The site examined here, on the protein component of ribonuclease P from Pseudomonadota, posed a problem of mixed chemistry. Basic and acidic side chains lay among proline, leucine and methionine, spread over helices, strands and loops, so a binder had to cover nonpolar surface while accommodating both kinds of charge and exposed backbone. The binder was a nanobody of 125 residues. All structures and binding outcomes described here were computed, and none was measured.

Target sequence: MPGPAADAQTGHRPQGFPIRLRLTRAADFEAVFKQGRRSADRLFTVLYRPSGFEHSRLGMTTSAKRLRTAVARNRVRRQVRESFRQGGIRDLGLDIVVLVRETAATATNADIRSSLAGHWRRLQRDMLPQS

Starting nanobody: EVQLLESGGGLVQPGGSLRLSCAASGRTDDIYSIGWFRQAPGKGREFVATILWSNGNAYYGDSVKGRFTISRDNSKNTAYLQMNSLRAEDTAVYYCAARSESKWRTSPPGKYDYWGQGTQVTVSS

This is the structural model for those sequences.
Amino acid sequence: MPGPAADAQTGHRPQGFPIRLRLTRAADFEAVFKQGRRSADRLFTVLYRPSGFEHSRLGMTTSAKRLRTAVARNRVRRQVRESFRQGGIRDLGLDIVVLVRETAATATNADIRSSLAGHWRRLQRDMLPQS
Amino acid sequence: EVQLLESGGGLVQPGGSLRLSCAASGRTDDIYSIGWFRQAPGKGREFVATILWSNGNAYYGDSVKGRFTISRDNSKNTAYLQMNSLRAEDTAVYYCAARSESKWRTSPPGKYDYWGQGTQVTVSS
């Protein structure tokens, strides 16, 4: 029988991307697709809208047609999740969907990080005014 | 519909302090953020500070950083701007403004959807 599920007993966090930071419901994805604003470049299209929560949530789309191997898909997913954690957007309270374009399959990890950082800066400029 | 009402403006000496309030009413569950802007005579509108309604995170314009503090009381649907170490160049009409979650699709990037009528702050020796 597993031990008690107290917070101290669960000090081992799930692998870096807890469920509360994930956009998982079809209705939430649809709301972002229908009502979100768009930031796009060669590698990604990023859709976003306010969520009403204290933190942002991340959803992703990848497909075997665009990223043919599971290794390629998992590489890109890992880079997006890591960039989301580090990008200064978690505290903006946005539902964010990242649409992965075919060109991301052959992009380097550095190109992917640079592209996503650019997207996060554009989102920040939208949400937080500069004088 | 969100309505915003500023209060707390007035005349104060340089080096003094003043606290502005921005009371929100109506559809206050629709607020993403509340910000303060100011406009001095003959100048454009300048961003002062903004606070995110869901988590209380605050962001400041460079000219007021370290001197002004924005805060909120969600139970009163009110944002506050504490202004310390006031200078003559802080003289302006101060406006509070709100960004709406429900108007997201139709608003231009960076636009605040609701505005108060403003409150005068005058810093004079």

Numbering runs sequentially along each chain rather than by an antibody convention, and mutations always refer to the binder. Initially, the nanobody's CDR3 lay against target R37 and D126, CDR2 met the loops around target E54 and D91, and framework phenylalanines touched target P129. Each variant was built on, and compared with, the best design so far, called the working design.

S107E was expected to weaken binding. This CDR3 position bonded to target R37 through its backbone both before and after, and the glutamate formed no salt bridge with the arginine. Binder W104 exchanged packing on target M127 for L94, but the contacts offered no clear cause for the loss.

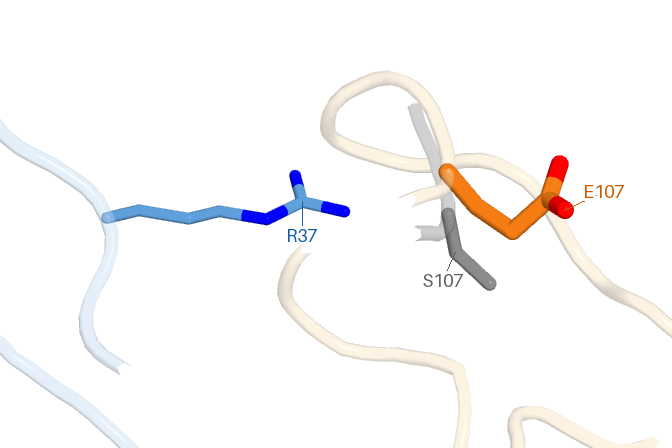
Close-up of S107E beside target R37, with the old side chain gray, the new one orange and target residues blue. Only one of the repeated predictions is pictured each time, with dashes for its possible hydrogen bonds; the discussion ignores those that don't recur across predictions.

The predicted change in binding for L52N+W104Y was a large decrease. In CDR3, the tryptophan had packed on target R37, Y48, R49, P50, D126 and M127 and hydrogen-bonded to the Y48 backbone. Tyrosine lost Y48 and D126, suggesting that a single ring could not span this surface. In CDR2, asparagine also replaced nonpolar packing on target L92 with a backbone hydrogen bond, so the cost could have been shared.

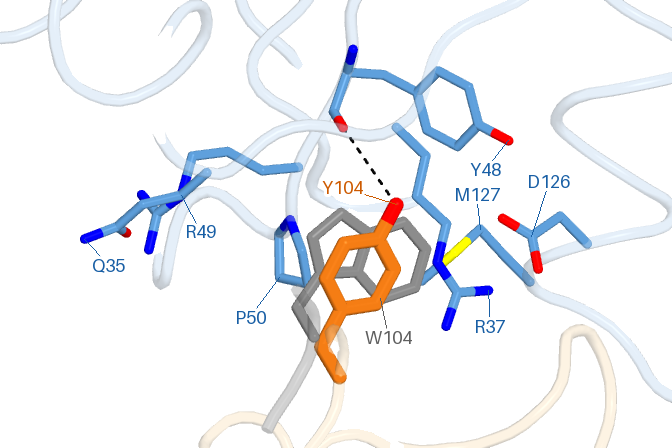
Close-up of W104Y among target Q35, R37, Y48, R49, P50, D126 and M127.

The binder was next changed by N57A+Y59L in CDR2, and predicted binding was impaired. Alanine gave up a marginal contact with target D91, while leucine packed on target L128 as tyrosine had. The loss of aromatic surface may have mattered, although the two effects could not be separated.

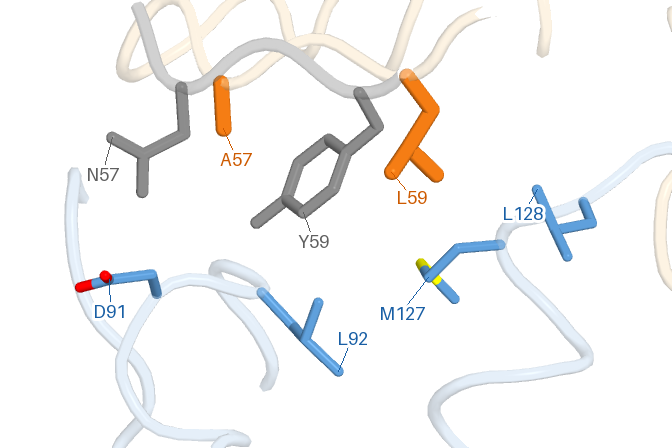
Close-up of Y59L and N57A with target D91, L92, M127 and L128.

L52T+N55V was expected to leave binding about as it was. Threonine lost contact with target L92, and valine traded hydrogen bonds to the target E54 and D91 backbones for packing along G52, F53 and E54. Binder N57 and Y59 took over bonds to those backbones, and binder E101 paired with target R49, which may have compensated. The starting design was retained.

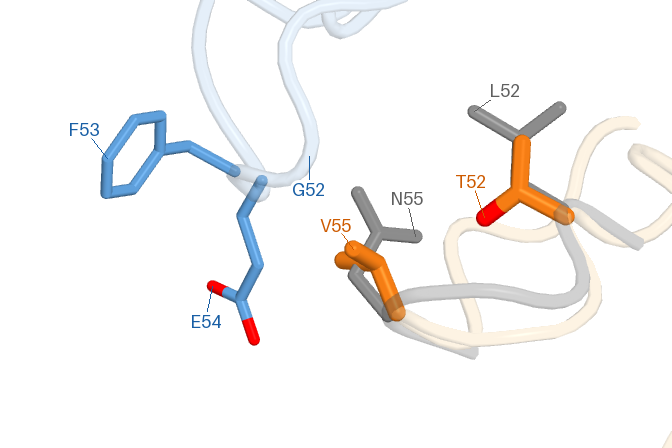
Close-up of N55V and L52T by target G52, F53 and E54, with the old binder laid onto the new pose.

For Y32F+S54A+Y59L, the computed effect on binding was a decrease. Phenylalanine in CDR1 still packed on target P50 and M127 but could not bond to the L92 backbone. Alanine lost the serine's bond to the target F53 backbone, and leucine only grazed target M127 and L128. Three hydroxyl groups had gone at once, and no single mutation could be blamed.

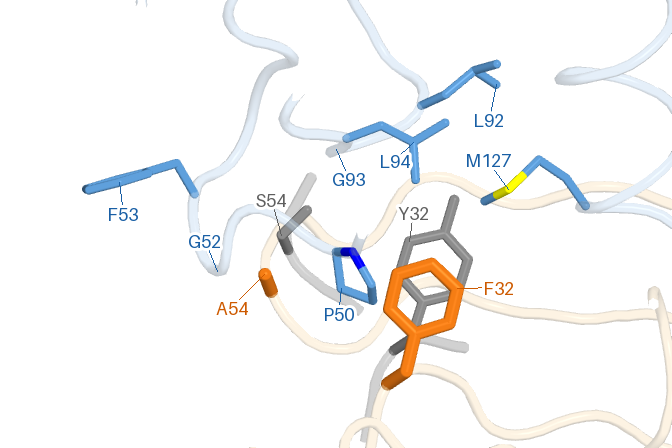
Close-up of Y32F and S54A with target P50, G52, F53, L92 and M127.

The mutations Y32F+W104L were followed by a severe impairment of predicted binding. The complex could not be modelled with confidence, leaving no new contacts to inspect. Since a variant containing Y32F had previously stayed in place, suspicion fell on the leucine, which lacks both the breadth of the indole ring and its hydrogen-bond donor.

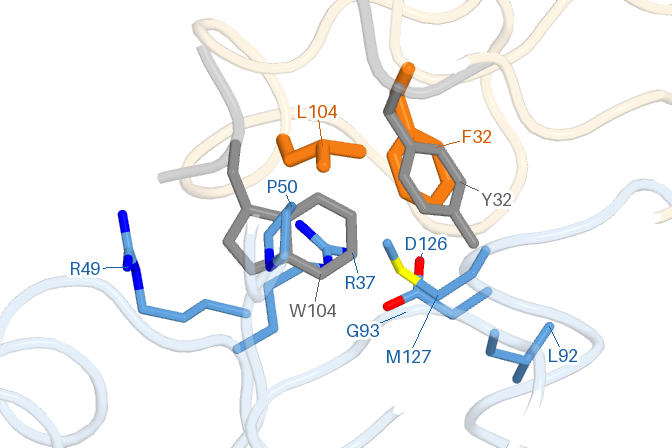
Close-up of W104L and Y32F with target R37, R49, P50, L92, D126 and M127.

N57K was expected to improve binding. Whereas asparagine had scarcely reached target D91, lysine packed against it and formed a salt bridge, so its length and positive charge plausibly explained the gain. Binder F47 also gained packing on target L128, and binder W104 on target L94. This variant became the working design.

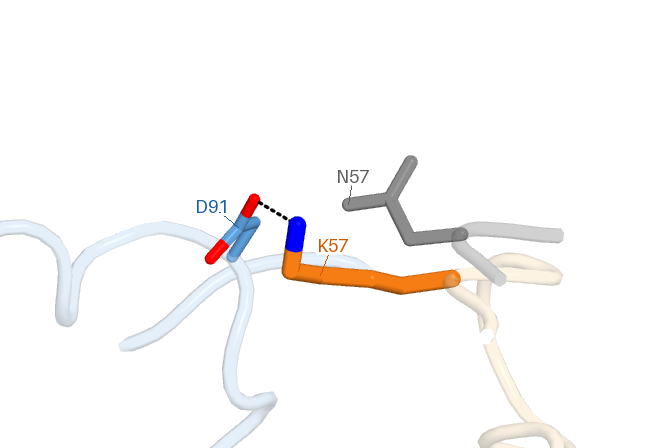
Close-up of N57K beside target D91.

For P108K+P109D in CDR3, the predicted change in binding was negligible. The aspartate formed a salt bridge with target R37 but also lay against the like-charged target D126, and the lysine lost the backbone bond that proline had made to R37. Gains and costs appeared to cancel, and neither mutation was kept.

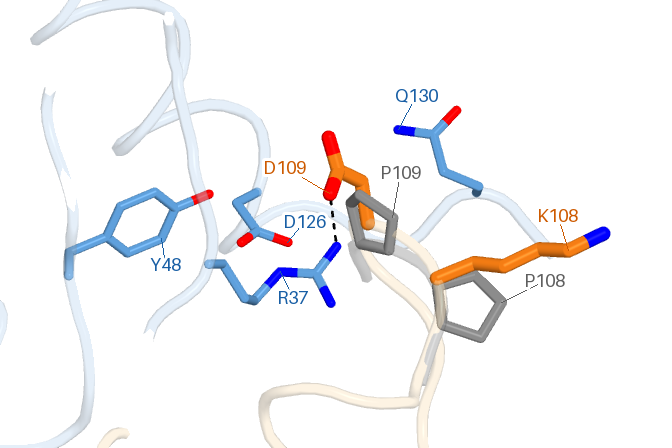
Close-up of P109D and P108K with target R37, Y48, D126 and Q130.

The binder was then altered by S54K+E101K, and modelled binding was enhanced. At position 54, a hydrogen bond to the target F53 backbone gave way to packing along G52, F53 and E54. At position 101 in CDR3, lysine packed on target P50 just as glutamate had. Neither lysine formed a salt bridge, and the contacts did not show which one helped. Both were carried forward.

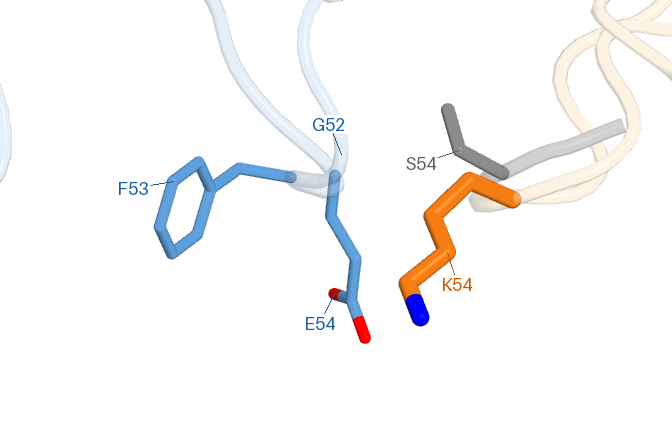
Close-up of S54K along target G52, F53 and E54.

R99K+P108K+P109D was expected to weaken binding. The CDR3 arginine had held target D126 through a salt bridge and a bond to its backbone, whereas lysine made only glancing contact. The other two mutations repeated their earlier contacts and had been neutral on the previous working design, which pointed to R99K. Positive charge alone seemed a poor substitute for the reach and multiple donors of arginine.

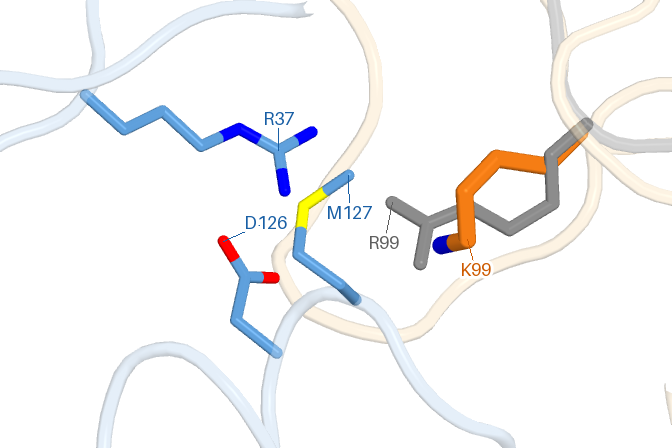
Close-up of R99K with target R37, D126 and M127.

The computed result of W104H was a large decrease in binding. No reliable arrangement of the complex emerged. Histidine retains an aromatic ring and an NH group, but is much smaller and more polar than tryptophan. This single mutation isolated the position and, with the tyrosine and leucine variants, suggested that broad coverage from target R37 to P50 was needed.

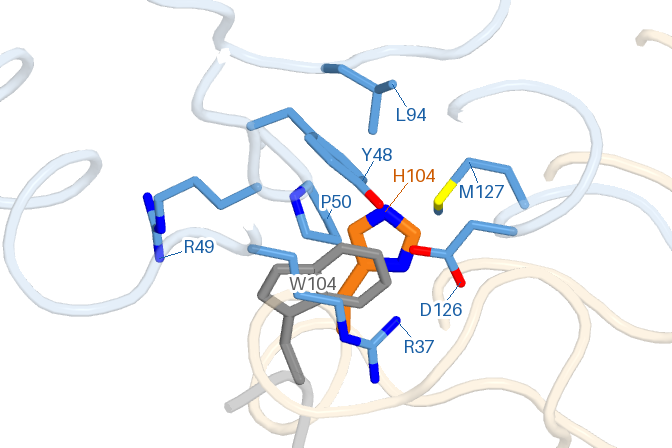
Close-up of W104H, laid onto the earlier design's pose, with target R37, Y48, R49, P50, D126 and M127.

With Y59V+R99W, predicted binding was impaired. Valine packed on target M127 and L128, and tryptophan on target R37 and D126, but the arginine's polar bonds to D126 vanished, as did one from binder G110. Removing a positive charge near target R37 apparently did not repay those losses, though the valine may also have contributed.

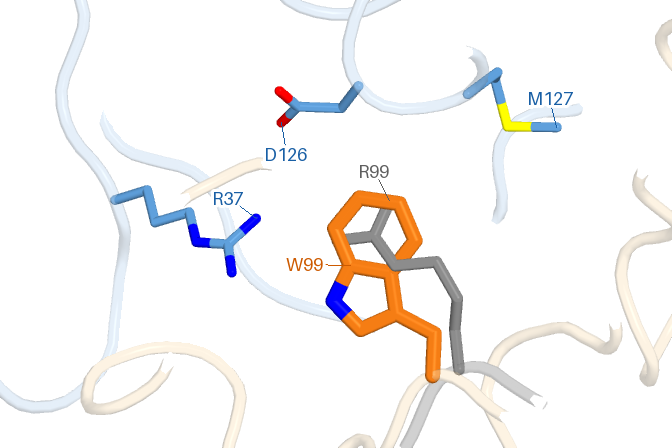
Close-up of R99W with target R37, D126 and M127.

Y32T was expected to leave binding essentially unchanged. Threonine kept the packing on target P50 but lost target L92 and M127, including the bond to the L92 backbone. The tyrosine's wider contacts therefore seemed dispensable, although it stayed in the working design.

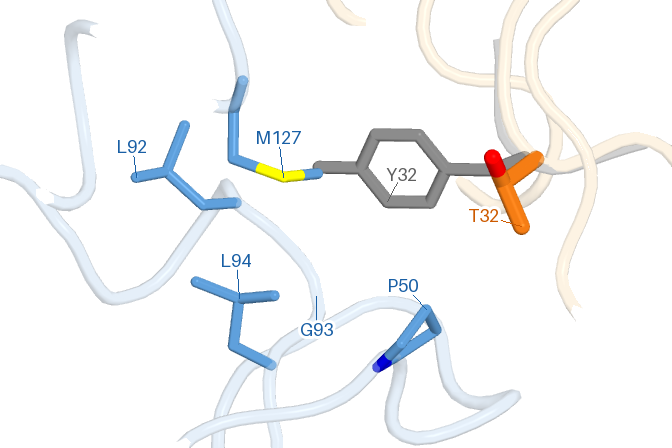
Close-up of Y32T with target P50, L92, G93, L94 and M127.

The reversion K54S produced no appreciable change in computed binding. Serine recovered its bond to the target F53 backbone in place of the lysine's packing. This implied that the earlier joint gain came mainly from E101K, for a reason its unchanged contact did not reveal. The working design kept K54.

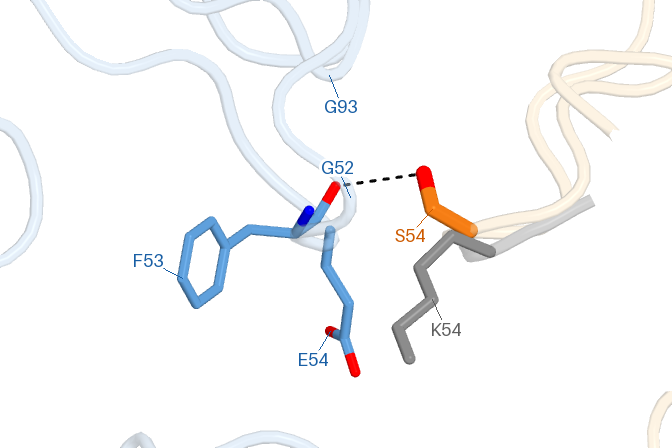
Close-up of K54S with target G52, F53, E54 and G93.

The binder was changed by R99M+P108D, with marked impairment of predicted binding. Neither new residue held a stable contact, so the bonds from these positions to target D126 and R37 were lost. The nanobody shifted, and its Y32 left target P50 for E54. Losing the arginine's hold on D126 again fitted the result, but the added aspartate could not be excluded as a cause.

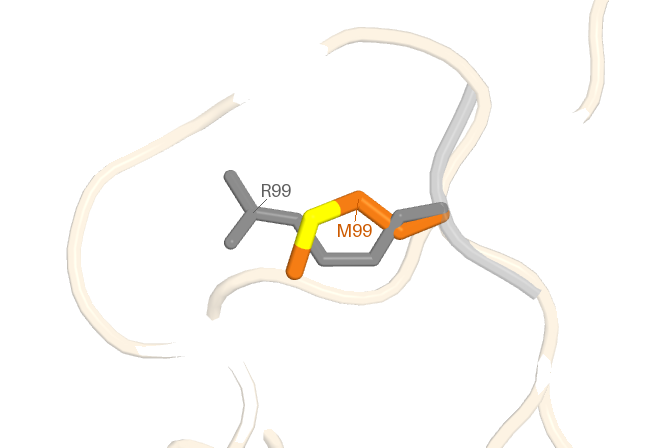
Close-up of R99M with the old binder laid onto the new pose, where no target residue is near enough to be drawn.

Y32M+T50L+S107M was expected to leave binding much the same, and was not adopted. Methionine 32 packed on target P50 and M127 but lost L92, leucine 50 in CDR2 gained packing on target L128, and methionine 107 preserved the backbone bond to target R37. Binder P108 lost its own bond to R37. The new nonpolar contact thus brought no evident net benefit.

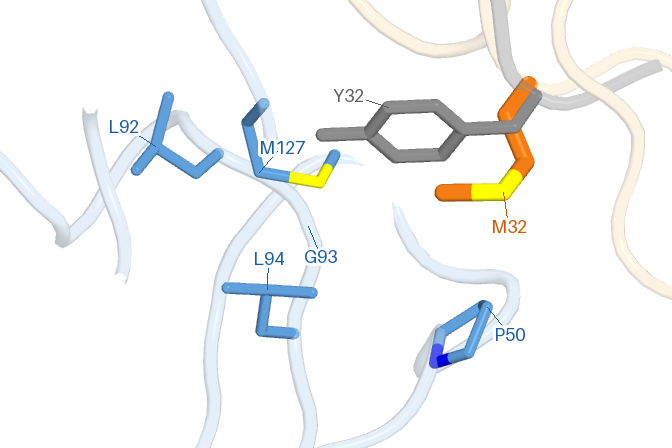
Close-up of Y32M with target P50, L92, G93, L94 and M127.

For S33T+T50S+P108S, the predicted change in binding was an increase, and all three mutations were kept. Position 33 in CDR1 made no lasting contact before or after, position 50 remained marginal, and serine 108 kept the backbone bond to target R37. Elsewhere, binder F47 gained packing on target L128 and binder K57 on target D91 and L92, while binder Y112 left target P129. The benefit may have been indirect and could not be assigned to one mutation.

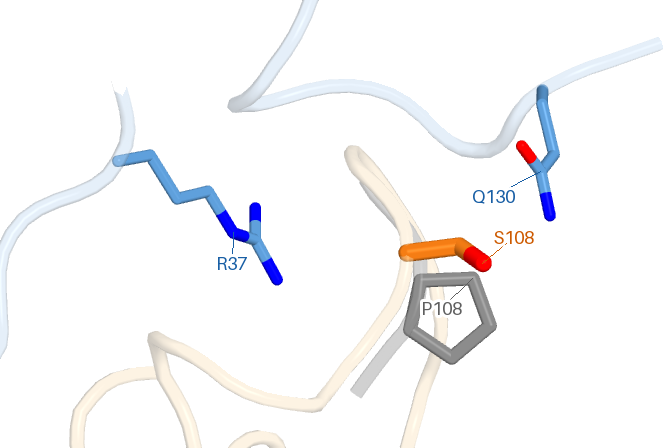
Close-up of P108S with target R37 and Q130.

This was the best design overall. It carried S33T+T50S+S54K+N57K+E101K+P108S, had a confidently modelled interface, and was predicted to bind far better than the starting nanobody.

Final sequence: EVQLLESGGGLVQPGGSLRLSCAASGRTDDIYTIGWFRQAPGKGREFVASILWKNGKAYYGDSVKGRFTISRDNSKNTAYLQMNSLRAEDTAVYYCAARSKSKWRTSSPGKYDYWGQGTQVTVSS

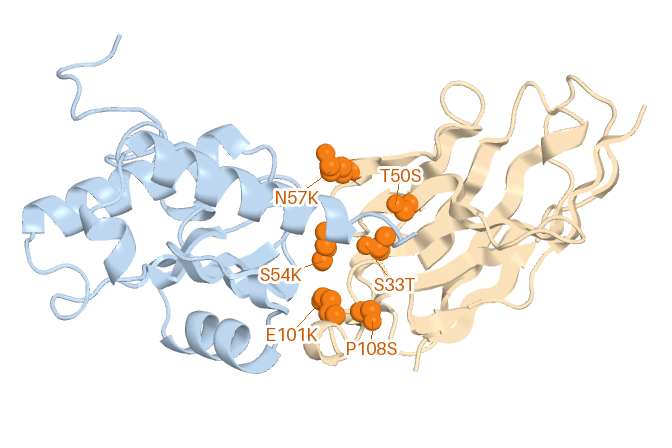
The whole final complex, with the target pale blue, the binder pale orange and the side chains that differ from the start as orange spheres.

Taken together, the predictions favored an interface resting on two CDR3 residues: tryptophan at 104, covering target R37, Y48, R49 and P50, and arginine at 99, holding target D126. They also favored lysine at binder position 57 to pair with target D91 and, by inference, lysine over glutamate at 101. Binder positions 107 and 108 met target R37 through their backbones, while position 32 accepted threonine or methionine and position 54 either serine or lysine. The changes to avoid were a smaller side chain at 104, replacement of the arginine at 99 and glutamate at 107. Every variant that replaced binder Y59 also had weaker predicted binding, although that position was never tested alone.